Engineer: The target is a bacterial alpha/beta hydrolase family protein.

Target sequence: MNNAVYYLTGMGGRLDAGLGQGLLSRGFEIAGRELVGEFRKLDFQQQVDLVVSDLQSNFWQEDARVIANSFGAYLFLHAQAQMEPYIGKVILLSPIVGEFSNEETRMNFIPPLADKLLQLAKANSFPIPKQCEVHVGSEDWQSNPANVTTFGSMLGIDVTVVPNAGHMLPKEYVGDLLDKWFN

Starting minibinder: SNNYIYYLEFPSTDVEESLEKLEDRLEQYIGPAEDFFDNTEIYIKAPEEVKEALKKFLKKKGYSKFVLFLEN

The predicted pose of the binder on its target:
Amino acid sequence: MNNAVYYLTGMGGRLDAGLGQGLLSRGFEIAGRELVGEFRKLDFQQQVDLVVSDLQSNFWQEDARVIANSFGAYLFLHAQAQMEPYIGKVILLSPIVGEFSNEETRMNFIPPLADKLLQLAKANSFPIPKQCEVHVGSEDWQSNPANVTTFGSMLGIDVTVVPNAGHMLPKEYVGDLLDKWFN
Amino acid sequence: SNNYIYYLEFPSTDVEESLEKLEDRLEQYIGPAEDFFDNTEIYIKAPEEVKEALKKFLKKKGYSKFVLFLEN
Repeated sequence: MNNAVYYLTGMGGRLDAGLGQGLLSRGFEIAGRELVGEFRKLDFQQQVDLVVSDLQSNFWQEDARVIANSFGAYLFLHAQAQMEPYIGKVILLSPIVGEFSNEETRMNFIPPLADKLLQLAKANSFPIPKQCEVHVGSEDWQSNPANVTTFGSMLGIDVTVVPNAGHMLPKEYVGDLLDKWFN
Repeated sequence: SNNYIYYLEFPSTDVEESLEKLEDRLEQYIGPAEDFFDNTEIYIKAPEEVKEALKKFLKKKGYSKFVLFLEN
């Protein structure tokens, strides 16, 4: 009956591929936003505003389900920053929470409004989602498990560090989450 | 900042190695240029010996308008 999931993809992800296929194969109906095409070309704040609108319009109940991956989780967190504490169930996978850098690849990424989430958390001004859990790999060089854990600790949000996993969490691990959390 | 900013460093003076690493990072992390947000900026630091090769590759793949090479 209530088998709908609001899915926020990572960059280049599609609602009907990867994790989306895992959701479809389990009988879920998928709504959400994919970071390709028209949605990807919107300004960041427009993307955030659409996520807020979607959640408030169609996914605002205690048994609603949200799953967000990587930059999709960044969109969710920014949406949360400008709305009341979200009341539905949320799984954040390998979330981007701000700027990251990696010495081995000599790469640094600074997303839009990179400092905002941490600043709000430090100021005790971040609205805390009611049923949120976070999963990040111990070897994740993009999400940086220490940064994610610190951010989650400031908010009292449960963060699980998955041993020996990178930015792309193992399919079986995520499958177990879907079977347990969304049933 | 409302921009998507990447900083990439290629310390090797070996052209083939630097091109291989650039291609890998574009494929695994950054994505194709046609999918970029319009406010994307890519700053690249690299030795003079490899800059022209990297510039030619980036132009060929359509990244040129997003890329600025930093002084060493």

Analyst: Every structure and binding outcome here is a computed prediction, with nothing measured.

Engineer: What does Tyr6→Lys do? This tyrosine, in the binder's first strand, rests against the target's Phe109.

Analyst: Predicted binding is far weaker than for the starting design, and the variant has no reliable placement on the target. A flexible, charged chain is probably a poor substitute for an aromatic ring beside phenylalanine. Tyr6 stays.

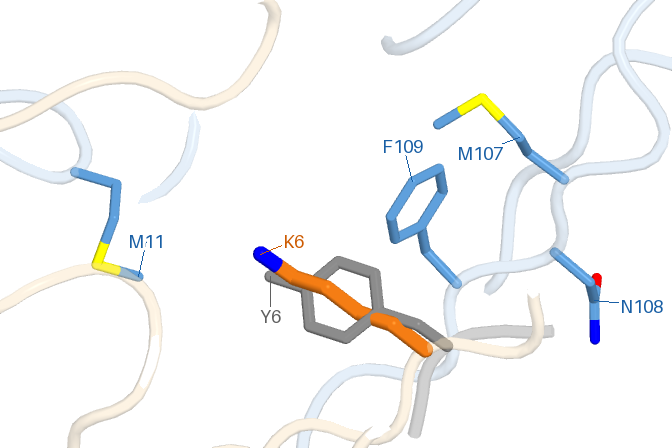
Tyr6→Lys beside target Met11, Met107, Asn108 and Phe109, with the old side chain gray, the new one orange and target residues blue. Dashes in these pictures mark polar contacts in a single prediction; the text counts only contacts that most of the models share.

Engineer: And Phe36→Leu, at a binder loop position that only grazes target Arg40?

Analyst: It comes out ahead in the prediction and becomes the best design so far. Leu36 hydrogen-bonds to that arginine through its backbone, so the smaller side chain may help indirectly, by letting the loop settle differently.

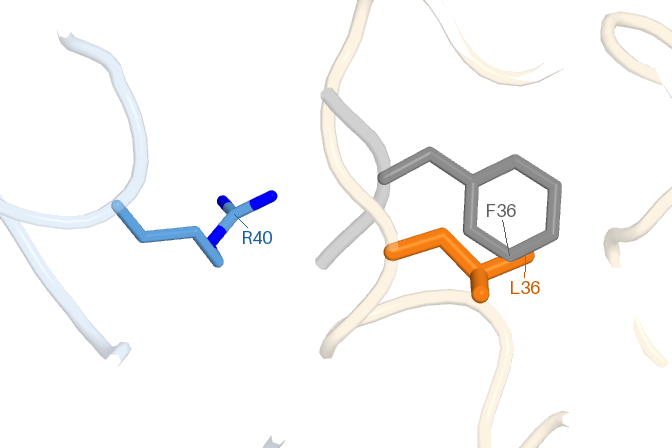
Phe36→Leu near target Arg40.

Engineer: With Leu36 in place, what about Asp35→Ile? This loop aspartate lies against target Gly12.

Analyst: It scores far below the best design so far. The binder shifts, and Ile35 only brushes target Arg40. Binder Leu36 loses its hydrogen bond, and binder Phe37 leaves target Met11 and Leu35. A branched, nonpolar residue may not support the loop shape that aspartate allows.

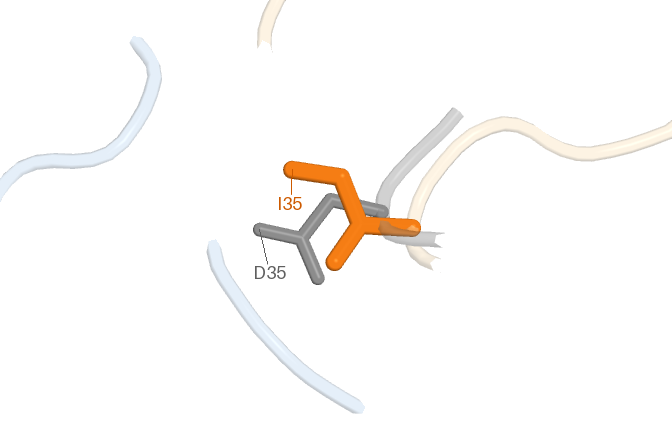
Asp35→Ile, with the earlier binder superimposed on the new pose.

Engineer: Binder Asn2, in the N-terminal loop, has little contact beyond a light touch on target Pro112. How does Asn2→Trp fare?

Analyst: The modelled interaction gets weaker. The tryptophan does lie against target Gln45 and Leu113, so the contacts don't explain the decline.

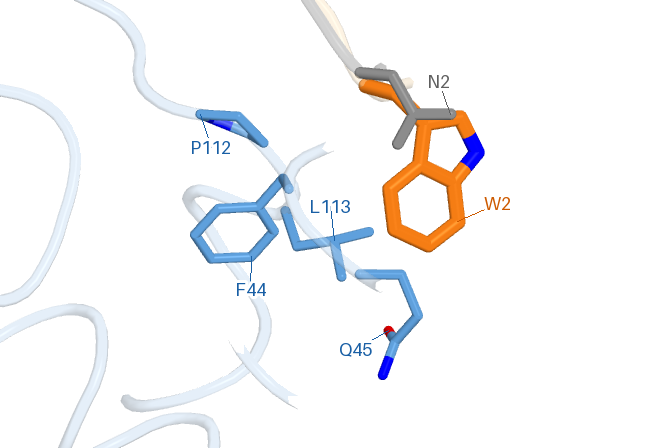
Asn2→Trp with target Phe44, Gln45, Pro112 and Leu113.

Engineer: What about Ile30→Tyr in the binder's first helix, where isoleucine just reaches target Met107?

Analyst: That variant comes out behind in the prediction. Tyrosine engages the methionine no more than isoleucine does. Binder Tyr4 and Ile5 gain contact with target Met11 and Ile110, respectively, but binder Leu36 loses its bond to target Arg40, and binder Phe37 leaves target Leu35. The larger ring may disturb the neighbouring loop.

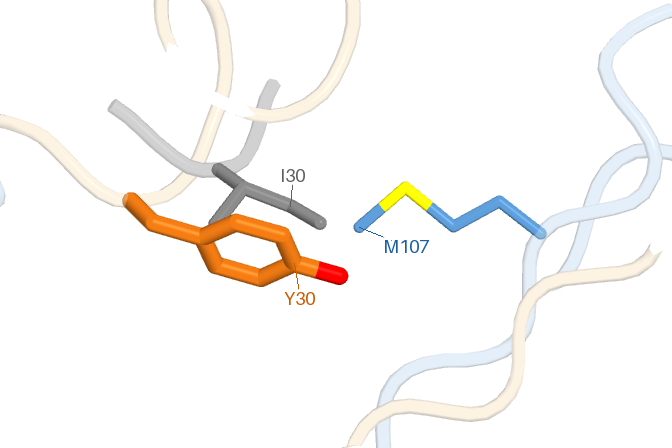
Ile30→Tyr near target Met107.

Engineer: And Pro11→Ser + Asp38→Ala? Both are binder loop residues: the proline sits against target Arg106, and the aspartate skims target Arg40.

Analyst: Predicted binding is weaker. Ser11 hardly meets target Arg106 and Ala38 has no lasting contact, although binder Asp35 gains a backbone hydrogen bond to target Arg40. Losing proline's packing and stiffness could matter, but the two replacements can't be separated.

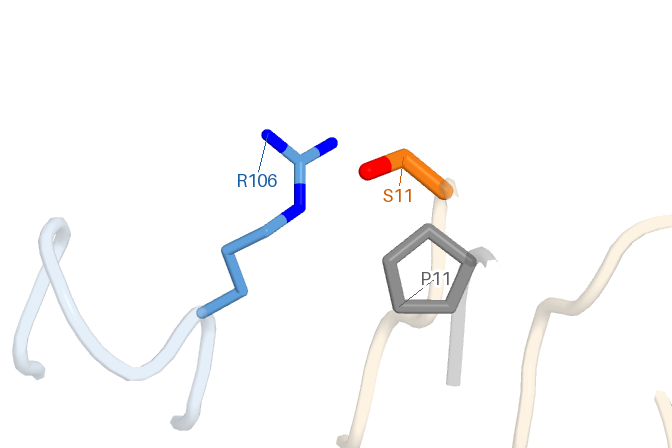
Pro11→Ser beside target Arg106.

Engineer: Binder Tyr6 now touches both Met107 and Phe109 of the target. What happens with Tyr6→Glu?

Analyst: It scores below the best design so far. Glu6 keeps the phenylalanine contact but loses the methionine. Despite some gains elsewhere, binder Tyr29 also leaves target Gln142. As with lysine, a charged chain seems less suited than a broad ring to this nonpolar patch.

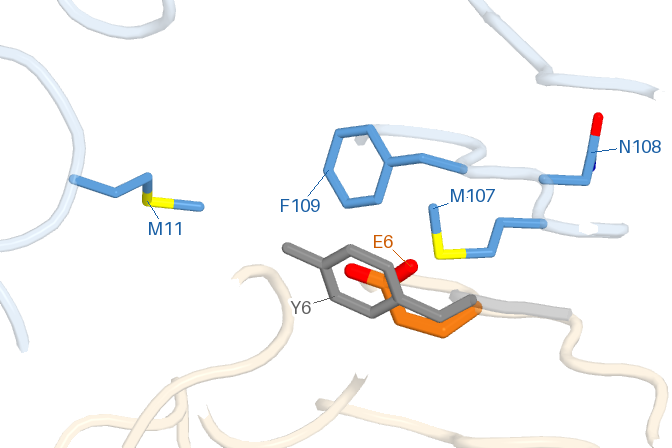
Tyr6→Glu with target Met11, Met107, Asn108 and Phe109.

Engineer: How about Asn2→Ile + Arg25→Glu? Binder Asn2 grazes target Pro112, while Arg25, in the binder's first helix, leans on target Thr105 and hydrogen-bonds to its backbone.

Analyst: The modelled interaction gets much weaker, and no dependable bound arrangement emerges. Glutamate reverses the charge and cannot donate arginine's hydrogen bond. That is a plausible cause, though Ile2 may contribute.

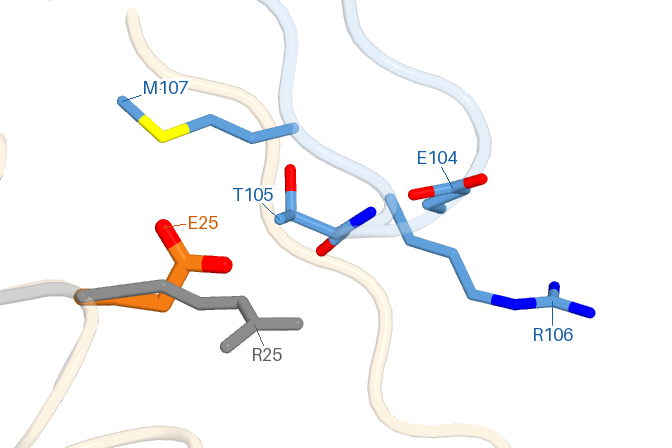
Arg25→Glu, overlaid on the earlier design's pose, with target Glu104, Thr105, Arg106 and Met107.

Engineer: What does Asn3→Leu do? This binder loop residue lightly touches target Ile110, Pro111 and Pro112.

Analyst: Predicted binding is stronger, so Leu3 joins Leu36 in the best design so far. Its own contacts remain just as light. However, neighbouring Tyr4 now sits against target Met11 and Arg40 and hydrogen-bonds to target Gln47. Binder Leu36 gives up its hydrogen bond, and binder Phe37 leaves target Met11 and Leu35. The benefit may come from reseating Tyr4.

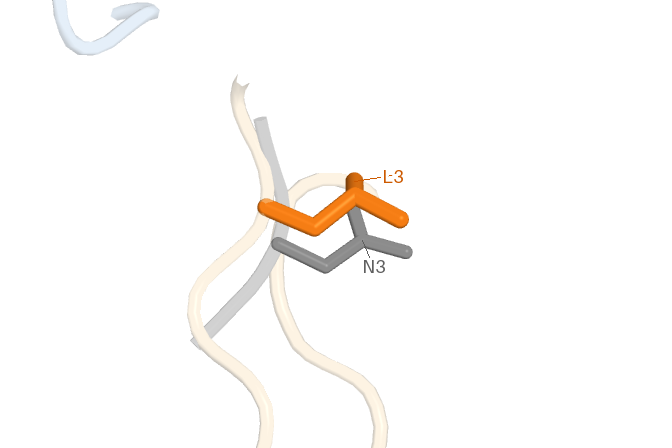
A close-up of Asn3→Leu in the binder.

Engineer: And Tyr7→Val? This binder strand residue pairs its backbone with target Asn108 and lies against both that residue and target Ile110.

Analyst: It falls behind in the prediction. Valine keeps the asparagine contacts but loses the isoleucine, probably because it is too short. The binder's loop around Leu36 regains contacts, but its Ser1 loses a backbone bond to target Leu113, and its Tyr4 leaves target Met11 and Arg40.

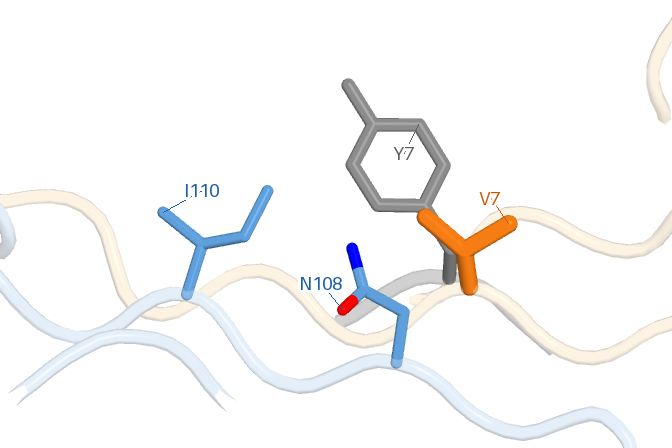
Tyr7→Val beside target Asn108 and Ile110.

Engineer: What about Tyr6→Leu, replacing the binder ring that covers target Met107 and Phe109?

Analyst: This variant scores far below the best design so far. Leu6 retains only the phenylalanine, and binder Tyr4 loses target Met11, Arg40 and Phe109. New contacts elsewhere don't compensate. Taken with lysine and glutamate, this suggests that the position needs tyrosine's size and flat shape, and that being nonpolar is not enough.

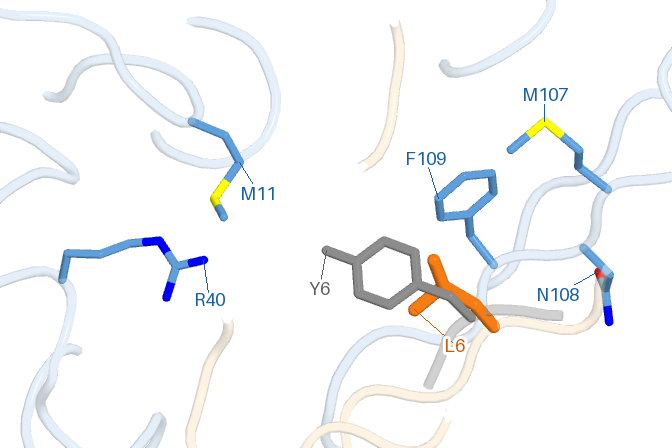
Tyr6→Leu with target Met11, Arg40, Met107, Asn108 and Phe109.

Engineer: How does Ile5→Val + Leu8→Tyr fare? In the same binder strand, Ile5 has both packing and a backbone bond with target Ile110, and Leu8 touches target Met107.

Analyst: Predicted binding is much weaker. Val5 keeps the bond but loses the packing, while Tyr8 still meets the methionine. Binder Asn2 gains hydrogen bonds to target Asp43 and Phe44, but binder Ser1 and Tyr4 lose theirs to target Leu113 and Gln47. Either valine's shorter reach or tyrosine's bulk could be unsettling the strand.

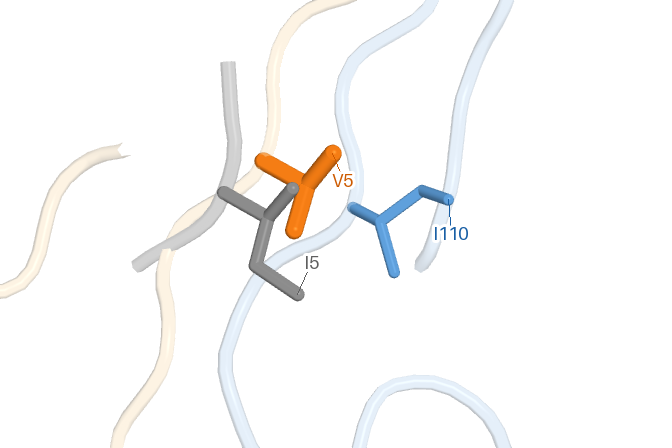
Ile5→Val next to target Ile110.

Engineer: And Leu3→Ile + Ile5→His? Binder Leu3 brushes target Ile110 through Pro112, and binder Ile5 rests on target Ile110 with their backbones paired.

Analyst: The modelled interaction gets weaker. Ile3 makes the same faint contacts, and His5 keeps the backbone bond without the packing. Binder Ser1 and Tyr4 lose contacts as binder Leu36 and Phe37 gain some. Both replacements of Ile5 hint that its nonpolar packing matters, but neither is made alone.

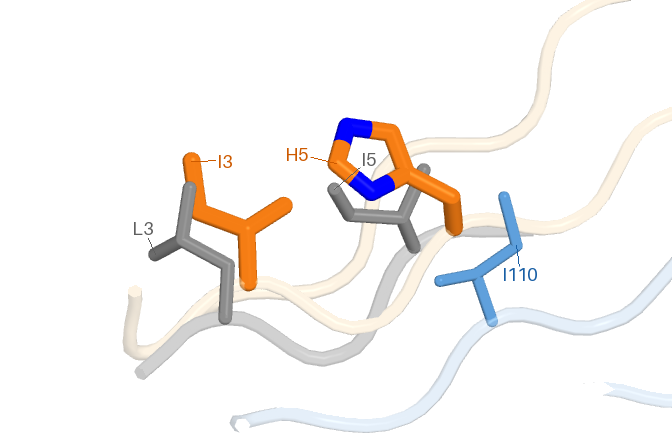
Leu3→Ile + Ile5→His with target Ile110.

Engineer: What happens with Tyr6→Met + Leu8→Pro? Both binder strand residues touch target Met107, and the tyrosine also touches target Phe109.

Analyst: The variant comes out far behind in the prediction, with no trustworthy position on the target. Proline lacks a backbone NH and tends to break strands, while methionine removes the aromatic ring. Either could be responsible.

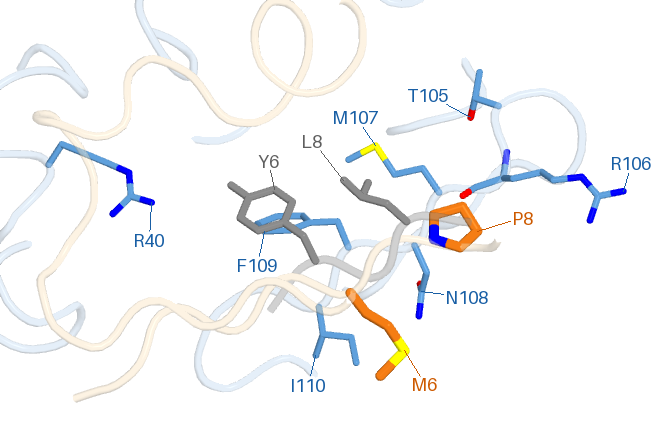
Tyr6→Met + Leu8→Pro, overlaid on the earlier design's pose, with target Arg40 and Thr105 through Ile110.

Engineer: How about Phe37→Pro + Leu68→Lys? Phe37, in a binder loop, now leans on target Lys41. Leu68, in the binder's third strand, has no consistent target contact.

Analyst: The pair scores above the best design so far, and both are carried forward. Pro37 still meets target Lys41, and Lys68 stays off the interface. Binder Ile30 gains a backbone hydrogen bond to target Arg40. Binder Tyr4 leaves that arginine, and binder Asn39 loses its bonds to it and to target Leu42. Proline may stiffen the loop in a useful shape, or lysine may suit the binder's surface, but neither can be credited alone.

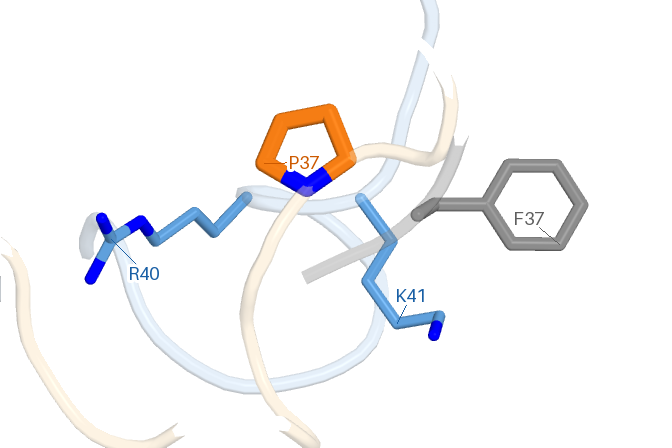
Phe37→Pro beside target Arg40 and Lys41.

Engineer: From there, what does Ile30→Asp + Asn39→Lys do? The binder's helix residue Ile30 has that bond to target Arg40, and its loop residue Asn39 just reaches target Asp43.

Analyst: Predicted binding is far weaker. Yet Asp30 keeps the bond and adds contact with target Gly12, and Lys39 forms a salt bridge with target Asp43. Binder Tyr29 does lose its packing against target Trp141, which may outweigh those gains. Which replacement causes this is unclear.

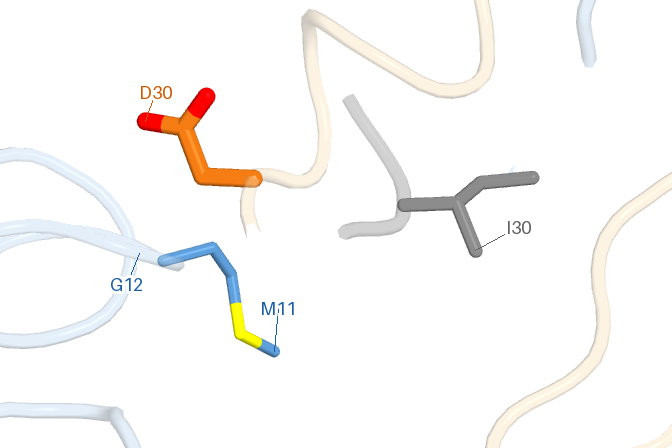
Ile30→Asp near target Met11 and Gly12, with the earlier binder superimposed on the new pose.

Engineer: And Glu9→Asp + Asp38→Gly? Glu9, in the binder's first strand, holds target Arg106 through packing, a backbone bond and a salt bridge. The binder's loop residue Asp38 now has no regular partner on the target.

Analyst: The two designs are about level in the prediction, so the best design so far stands. Asp9 preserves all those interactions, and Gly38 remains out of contact. A shorter acidic side chain appears sufficient for this arginine.

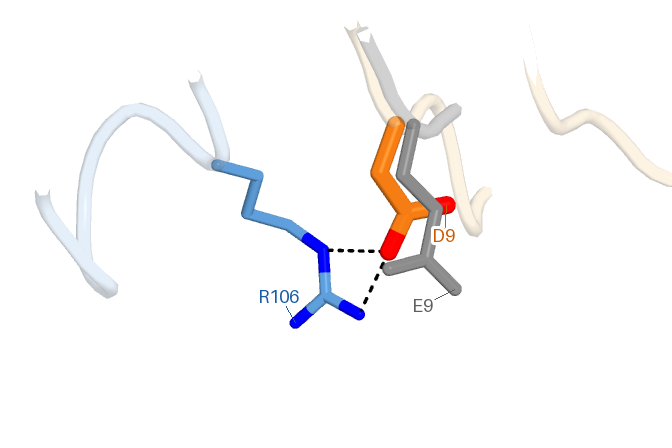
Glu9→Asp beside target Arg106.

Engineer: Which design is best overall?

Analyst: The one carrying Asn3→Leu + Phe36→Leu + Phe37→Pro + Leu68→Lys. Its predicted binding is far stronger than the starting design's, and its interface is modelled with confidence.

Final sequence: SNLYIYYLEFPSTDVEESLEKLEDRLEQYIGPAEDLPDNTEIYIKAPEEVKEALKKFLKKKGYSKFVKFLEN

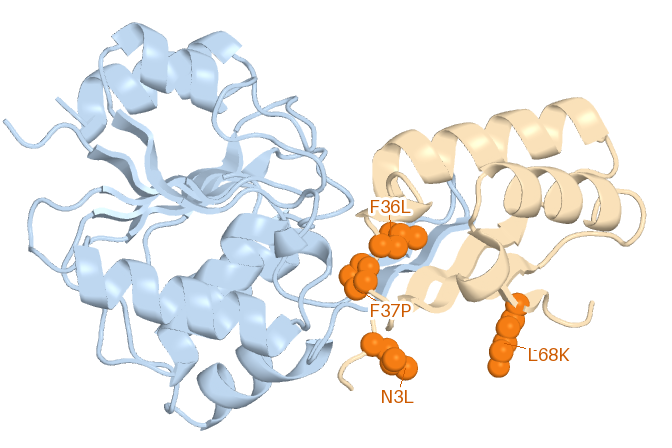
The whole final complex, with the target pale blue, the binder pale orange and the side chains that differ from the start as orange spheres.

Engineer: What does this target want from a binder?

Analyst: The predictions favor a strand that pairs with the target's backbone: binder Ile5, Tyr7 and Glu9 bond to target Ile110, Asn108 and Arg106, respectively, and binder Ser1 adds a bond to target Leu113. The clearest side-chain preferences are for tyrosine at binder position 6, over target Met107 and Phe109, and at 7, reaching target Ile110. Either acidic residue seems to serve at 9. Paired replacements give less certain support for binder Ile5, Leu8, Pro11 and Arg25.

Around the strand, binder Tyr4 sits among target Met11, Phe71, Phe109 and Pro112, and binder Tyr29 lies against target Met107, Trp141 and Gln142, though neither tyrosine is varied. The predictions also favor leucine at binder positions 3 and 36, and Pro37 together with Lys68, with the binder's helix and following loop meeting target Arg40 and Lys41.

They disfavor charged or aliphatic replacements for binder Tyr6, valine at 7, isoleucine at 35, and large rings at 2 or 30. Proline within the strand and charge reversal at 25 are probably best avoided too. An extra contact or salt bridge is no assurance of stronger predicted binding, particularly when existing aromatic packing is lost.